# Editing a nanobody against a Branchiostoma liver-like fatty acid-binding protein

Target sequence: MAANSYTGTWTLDSSDNFDEFMKAIGVGEEMRKIGNAAKPTFEILQDSDRFTWTTVTEVGEHTNSFTIDKQVEEIVMDGTKKMTTYTWNGPKLEAVYDYQGQPVVISREVQGDVMTAVLTVGDVICTRQYKRQN

Starting nanobody: EVQLAESGGGLVEPGGSLRLSCAASGRSVSSGADGWGRQAPGKQRELVATILSEDNIIYVDSVKGRFTISRDNAKNTVYLQMNSLKPEDTAVYYCNALKLRSQFYPIESWGQGTQVTVSS

Computed backbone of the complex, before any changes:
Amino acid sequence: MAANSYTGTWTLDSSDNFDEFMKAIGVGEEMRKIGNAAKPTFEILQDSDRFTWTTVTEVGEHTNSFTIDKQVEEIVMDGTKKMTTYTWNGPKLEAVYDYQGQPVVISREVQGDVMTAVLTVGDVICTRQYKRQN
Amino acid sequence: EVQLAESGGGLVEPGGSLRLSCAASGRSVSSGADGWGRQAPGKQRELVATILSEDNIIYVDSVKGRFTISRDNAKNTVYLQMNSLKPEDTAVYYCNALKLRSQFYPIESWGQGTQVTVSS
């Protein structure tokens, strides 16, 4: 894979089934409406296995940092704190945490100027695509 | 922390109108997302309207076309114009302010609420 391929500014281009994914992980209707309407931008700095990831939305911005294979505490979509581990699965960057005994997996892959995120829990699959900004 | 104060509630007949106001202190209303929620007796609080940006406003389906959210940044005030009111709109109405706490989850601050009662 290309070195530091995640570095850049990325804007949400498309989203499929995000409402059902959020519902499946216990996100209430009010927050789902906000989540579905939000248009996030990611400002990512990758330095090998270390990431600094800033999310920018109309609600505000938030920066988190992680290192591959090291657990990090994150606030996940339902507002609870979870221990999340980011790993490489081939070219894919995968984050995994537990929701009621089921894995929630967020798998991201960069191909050129497109980042594809696949979010899964149980049988529910959500796909979101981001485009790199110049 | 932002402090929110609602006003403008009251008793109104079906088909009537009310305008709710929410005064904010501790931050400008232009510095984040602001909105209105409501809670009817025995029900969970639900979203009514949220301004994410001037071009990105959310309404719950049951109020679309009847309610309009707006804000006056000079007065640090958010408004909810409620037209064509129905008995099912009866609830305590709360304004809120949002800020991003994680990649996905905003945190809400809520006011104390103002009662709206729609009855014939």
């Amino acid at each position: 894979m290309a070195a530091n391929s995640y570095t850049g500014t990325w804007t949400l281009d498309s989203s499929d089934n995000f409402d059902e994914f959020m519902k499946a992980i216990g996100v209430g209707e009010e927050m789902r409406k906000i989540g579905n309407a939000a248009k996030p931008t990611f400002e990512i700095l990758q330095d090998s296995d270390r990431f600094t990831w800033t999310t920018v939305t109309e609600v505000g911005e938030h920066t988190n940092s992680f290192t591959i294979d090291k657990q990090v505490e994150e606030i996940v979509m339902d507002g609870t704190k979870k221990m999340t581990t980011y790993t490489w699965n081939g070219p894919k960057l995968e984050a995994v945490y537990d929701y009621q005994g089921q894995p929630v997996v967020i798998s991201r892959e960069v191909q050129g100027d497109v980042m594809t995120a696949v979010l899964t829990v149980g049988d529910v699959i959500c796909t979101r695509q981001y485009k790199r900004q110049n | 922390e932002v402090q929110l104060a609602e006003s403008g509630g009251g008793l109104v007949e079906p088909g009537g109108s009310l305008r709710l106001s929410c005064a904010a202190s501790g931050r400008s209303v232009s510095s984040g997302a602001d909105g209105w929620g409501r809670q009817a007796p025995g029900k969970q609080r639900e979203l009514v309207a949220t301004i994410l940006s001037e071009d990105n406003i959310i309404y719950v389906d049951s109020v679309k076309g009847r309610f309009t959210i707006s804000r006056d940044n000079a007065k640090n005030t958010v408004y909810l114009q409620m037209n064509s009111l129905k008995p099912e709109d009866t609830a305590v109405y709360y304004c809120n302010a949002l800020k991003l706490r994680s990649q996905f989850y905003p945190i809400e601050s809520w006011g104390q609420g103002t009662q709206v009662t729609v009855s014939s």

The site spanned the target's helices, including Met31, Ile34 and Ala37, and the strands and loops around its Glu58 and Met77. The nanobody met it mainly through two complementarity-determining loops, CDR2 and CDR3. Numbering is sequential along each chain, with no antibody scheme. All structures and binding effects were computed, not measured, and may be mistaken.

Each design edited the parent sequence, meaning the best nanobody so far.

## 1. Leu52→His

Leu52→His, in CDR2, was expected to weaken the complex greatly. Leucine had rested against target Ala37 and Glu58; with histidine, no reliable binding arrangement emerged. A polar ring may have been a poor substitute for that nonpolar contact.

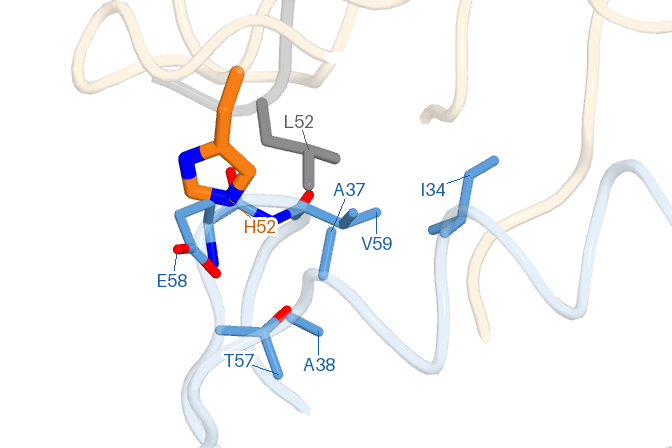
Leu52→His overlaid on the earlier pose, with the old side chain gray, the new one orange, and target residues including Ala37 and Glu58 blue. Each close-up shows one of several predicted models, with close polar atoms joined by dashes; the discussion ignores those that don't recur across predictions.

## 2. Leu98→Glu

Under Leu98→Glu, in CDR3, predicted affinity moved sharply downward. Leucine had touched target Ile34 and Val59, and the variant could not be placed with confidence. Burying a charge between hydrophobic side chains was probably costly.

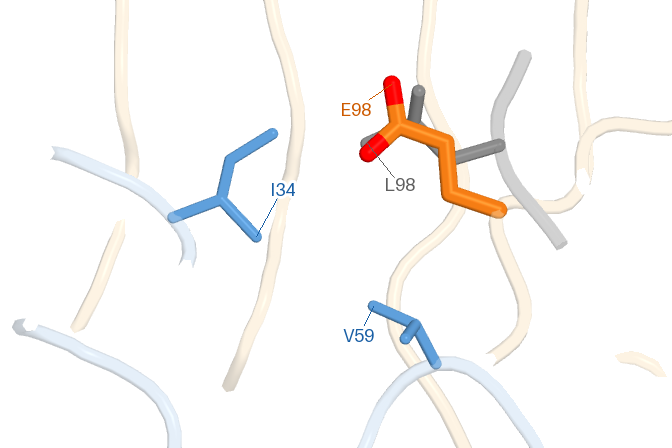
Leu98→Glu beside target Ile34 and Val59.

## 3. Ile58→Val + Gln103→Glu

Adding Ile58→Val + Gln103→Glu made modelled binding little different, and the parent sequence stayed. In CDR2, the shorter valine kept target Lys33 but lost Ile34 and Ala37. In CDR3, glutamate turned a hydrogen bond with target Arg108 into a salt bridge. Loss and gain may have cancelled, though neither edit was tried alone.

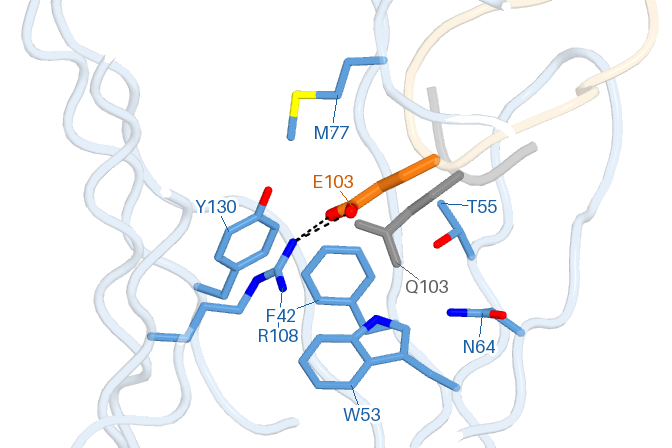
Gln103→Glu with target Phe42, Thr55 and Arg108.

## 4. Ser102→Tyr

Ser102→Tyr, in CDR3, was expected to strengthen the complex and entered the parent sequence. Serine had hydrogen-bonded to the backbone of target Ile75. Tyrosine instead lay against target His62, Val76 and Met77 and hydrogen-bonded to Arg108. Its long reach plausibly helped, but the nanobody also shifted, changing contacts elsewhere.

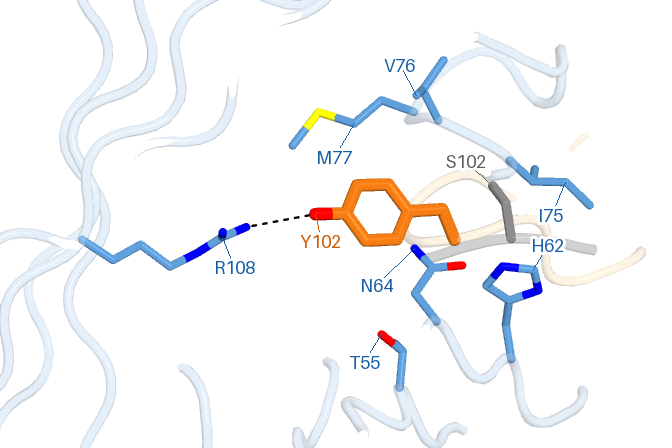
Ser102→Tyr among target His62, Val76, Met77 and Arg108.

## 5. Glu54→Asn + Phe104→Tyr

Under Glu54→Asn + Phe104→Tyr, computed affinity fell steeply. CDR2's Glu54 had only grazed target Glu58, while CDR3's Phe104 had nestled against target Val27, Met77 and Asp78. No dependable pose remained, and this design alone could not separate the two edits.

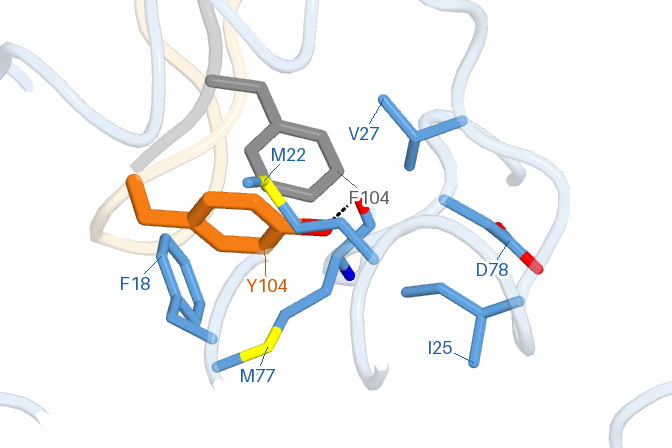
Phe104→Tyr near target Val27, Met77 and Asp78.

## 6. Gln103→Pro

Adding Gln103→Pro was predicted to make binding much weaker. Glutamine had touched target Phe42, whereas proline met Met77. The nanobody moved, and its Leu100 lost target Thr55 and Gly60. Proline restricts the backbone, which may have ill suited this version of CDR3.

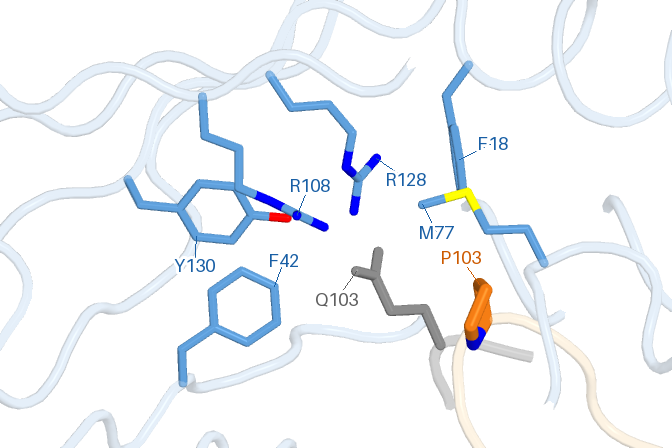
Gln103→Pro with target Phe42 and Met77.

## 7. Asp34→Thr + Gln103→Ile

Asp34→Thr + Gln103→Ile was expected to weaken the complex. Binder position 34, in CDR1, made no lasting contact either way. Position 103 traded target Phe42 for Thr57, and the binder's Leu100 again lost packing, despite gaining a backbone hydrogen bond. Neither edit could be blamed individually.

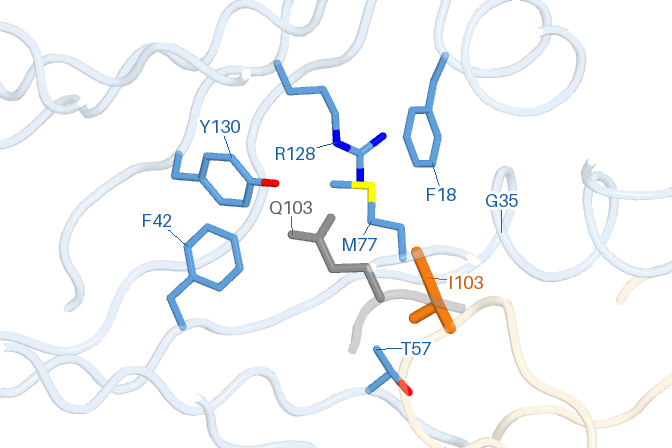
Gln103→Ile with target Phe42 and Thr57.

## 8. Glu54→Asn

Under Glu54→Asn alone, predicted affinity dropped a long way, and no convincing complex formed. Glutamate had merely brushed target Glu58, so removing its like charge might have seemed harmless. The contacts did not explain this result.

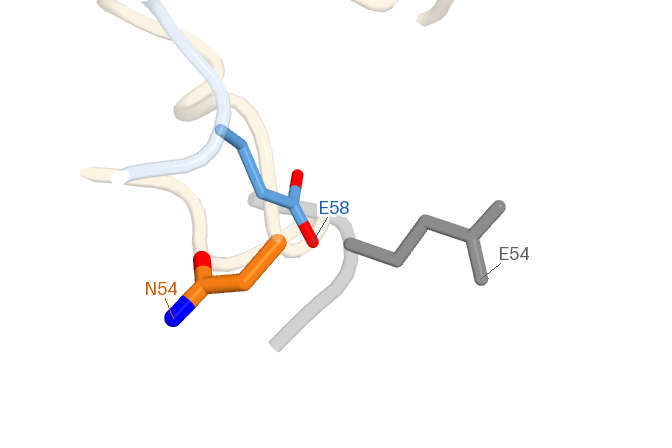
Glu54→Asn overlaid on the earlier pose beside target Glu58.

## 9. Ser53→His + Tyr102→Leu

Adding Ser53→His + Tyr102→Leu made computed binding far weaker, leaving the pose uncertain. CDR2's Ser53 had touched target Glu58, where histidine may have been too bulky. Leucine, meanwhile, could not reproduce tyrosine's hydrogen bond to target Arg108. Either edit could have been responsible.

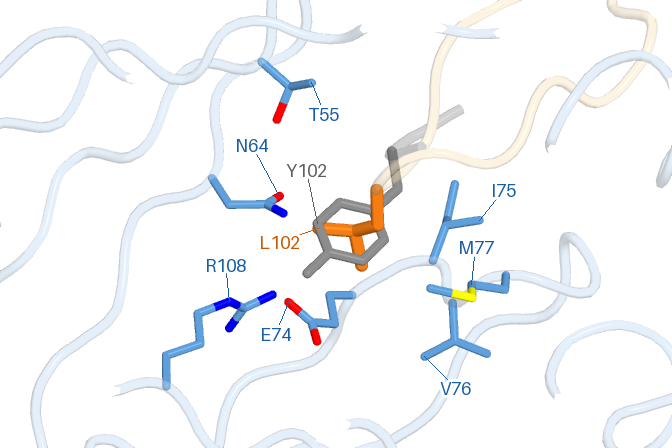
Tyr102→Leu near target Val76, Met77 and Arg108.

## 10. Phe104→Tyr

Phe104→Tyr alone was expected to destabilize the complex severely. Phenylalanine's contacts with target Val27, Met77 and Asp78 gave way to an unresolved arrangement. The added hydroxyl perhaps lacked a partner in these largely oily surroundings. Each edit from design 5 was thus damaging by itself.

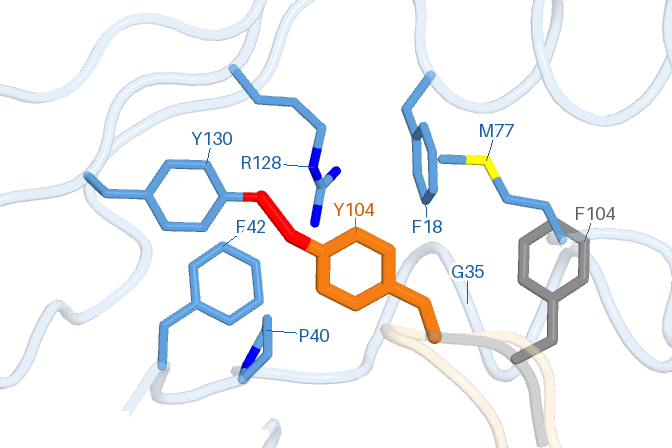
Phe104→Tyr with target Phe18, Phe42 and Met77.

## 11. Phe104→Leu

Under Phe104→Leu, modelled affinity moved far downward. Leucine kept phenylalanine's partners, adding target Met22 and a backbone hydrogen bond with Met77, although framework Leu47 lost its hydrogen bond to target Glu30. These contacts hardly explained so large a drop. Together with design 10, it suggested a need for a flat, nonpolar ring.

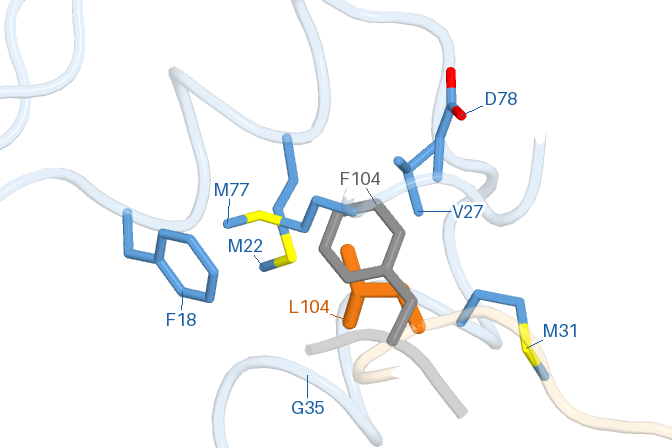
Phe104→Leu among target Met22, Val27, Met77 and Asp78.

## 12. Ile107→Leu

Adding Ile107→Leu, in CDR3, was predicted to loosen binding greatly. Isoleucine had leaned on target Met31; its isomer yielded no trustworthy placement. Since both are hydrophobic, branching near the backbone may have mattered for fit or loop shape.

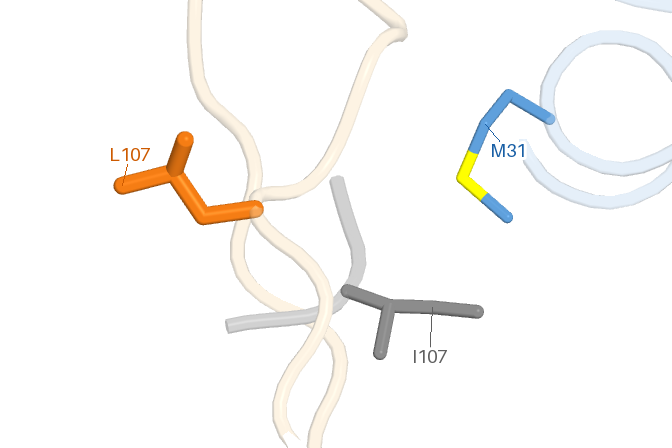
Ile107→Leu overlaid on the earlier pose beside target Met31.

## 13. Tyr102→Gly + Glu108→Pro

Tyr102→Gly + Glu108→Pro was expected to strengthen the complex, and both CDR3 edits were carried forward. Glycine gave up tyrosine's packing and hydrogen bond, only skimming target His62 and Ile75. Proline lightly touched target Met31, where glutamate had held no steady contact, and the nanobody repositioned. Such sparse contacts did not account for the gain. A flexible glycine and a rigid proline may have reshaped the loop, but their contributions were not separated.

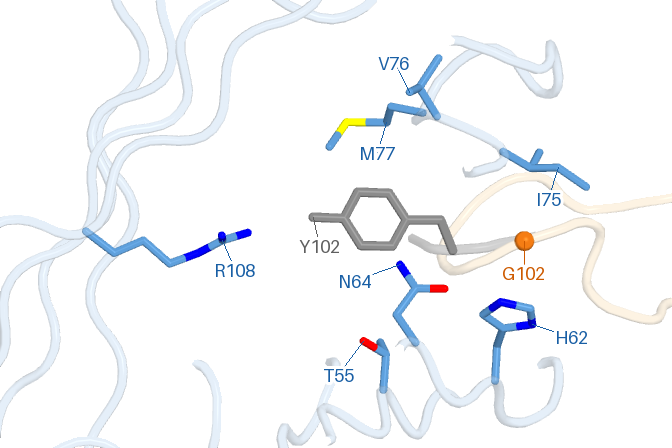
Tyr102→Gly with target His62, Ile75 and Arg108.

## 14. Gly102→Thr

Under Gly102→Thr, predicted affinity fell sharply. Threonine settled against target Ile75 and the binder's Leu100 gained contacts, but its Leu52 and Asn56 lost their packing with target Ala37. A branched residue here may have favored CDR3 contacts at CDR2's expense.

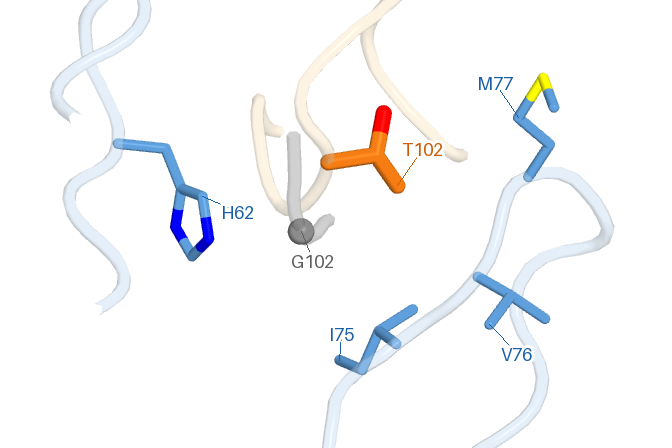
Gly102→Thr beside target His62 and Ile75.

## 15. Gln103→Pro

Adding Gln103→Pro to the current parent sequence made modelled binding tighter, and the edit was kept. Glutamine had hydrogen-bonded to target Thr55 and touched His62 and Asn64. Proline sat against Thr55 and His62, while the binder's Phe104 gained target Phe18, Met22 and Gly35. The same edit had fared badly in design 6; the neighboring glycine perhaps now let the loop accommodate it.

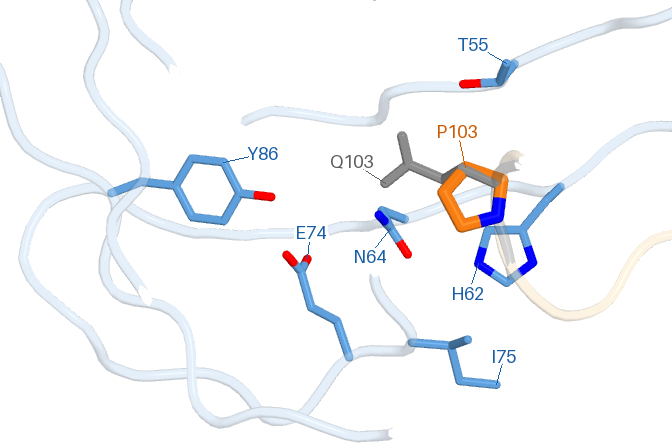
Gln103→Pro with target Thr55, His62 and Asn64.

## 16. Pro103→Val

Pro103→Val was expected to weaken the complex, so proline stayed. Valine touched the same target residues, Thr55 and His62. Contacts therefore offered no explanation, hinting that proline's backbone constraint was what mattered.

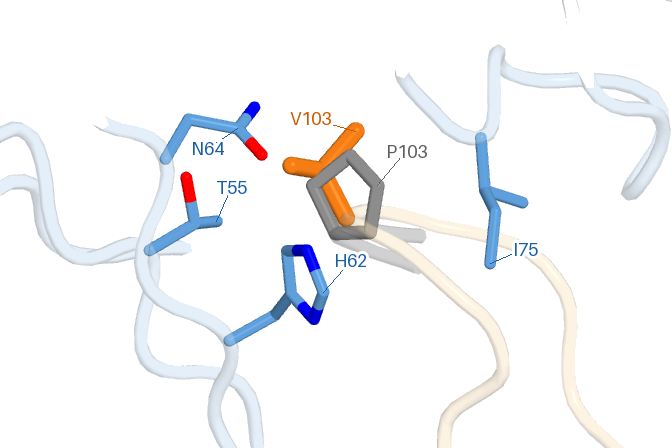
Pro103→Val beside target Thr55 and His62.

## The resulting design and the target's preferences

Design 15 was the best overall, with far better predicted binding than the start. It carried Ser102→Gly + Gln103→Pro + Glu108→Pro.

Final nanobody: EVQLAESGGGLVEPGGSLRLSCAASGRSVSSGADGWGRQAPGKQRELVATILSEDNIIYVDSVKGRFTISRDNAKNTVYLQMNSLKPEDTAVYYCNALKLRGPFYPIPSWGQGTQVTVSS

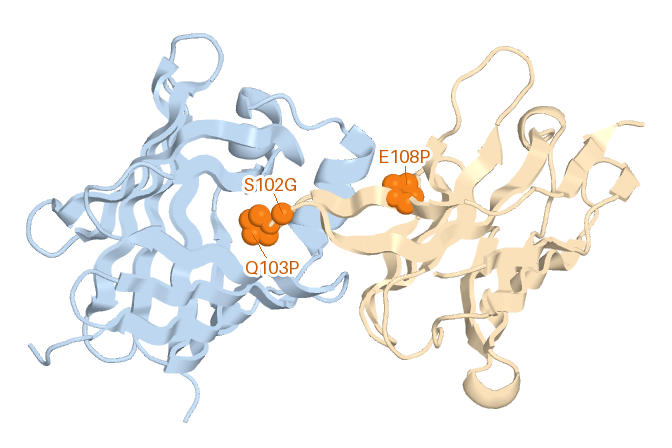
The whole final complex, with the target pale blue, the binder pale orange, and side chains differing from the start as orange spheres.

The predictions favored a largely hydrophobic interface. In CDR3, that meant phenylalanine at 104 against target Phe18, Met22 and Met77, leucine at 98 against target Val59, and isoleucine at 107. In CDR2, it meant leucine at 52 beside target Ala37, with glutamate retained at 54 for unclear reasons. The binder's Leu47, Asn56, Leu100, Arg101, Tyr105 and Pro106 also carried contacts but were never varied.

Loop shape appeared to matter too: the favored CDR3 combined glycine at 102 with prolines at 103 and 108, whereas proline at 103 was disfavored in the loop containing Tyr102. The predictions also argued against threonine at 102, polar or charged groups at 52, 98 and 104, and even seemingly conservative swaps to leucine at 104 and 107.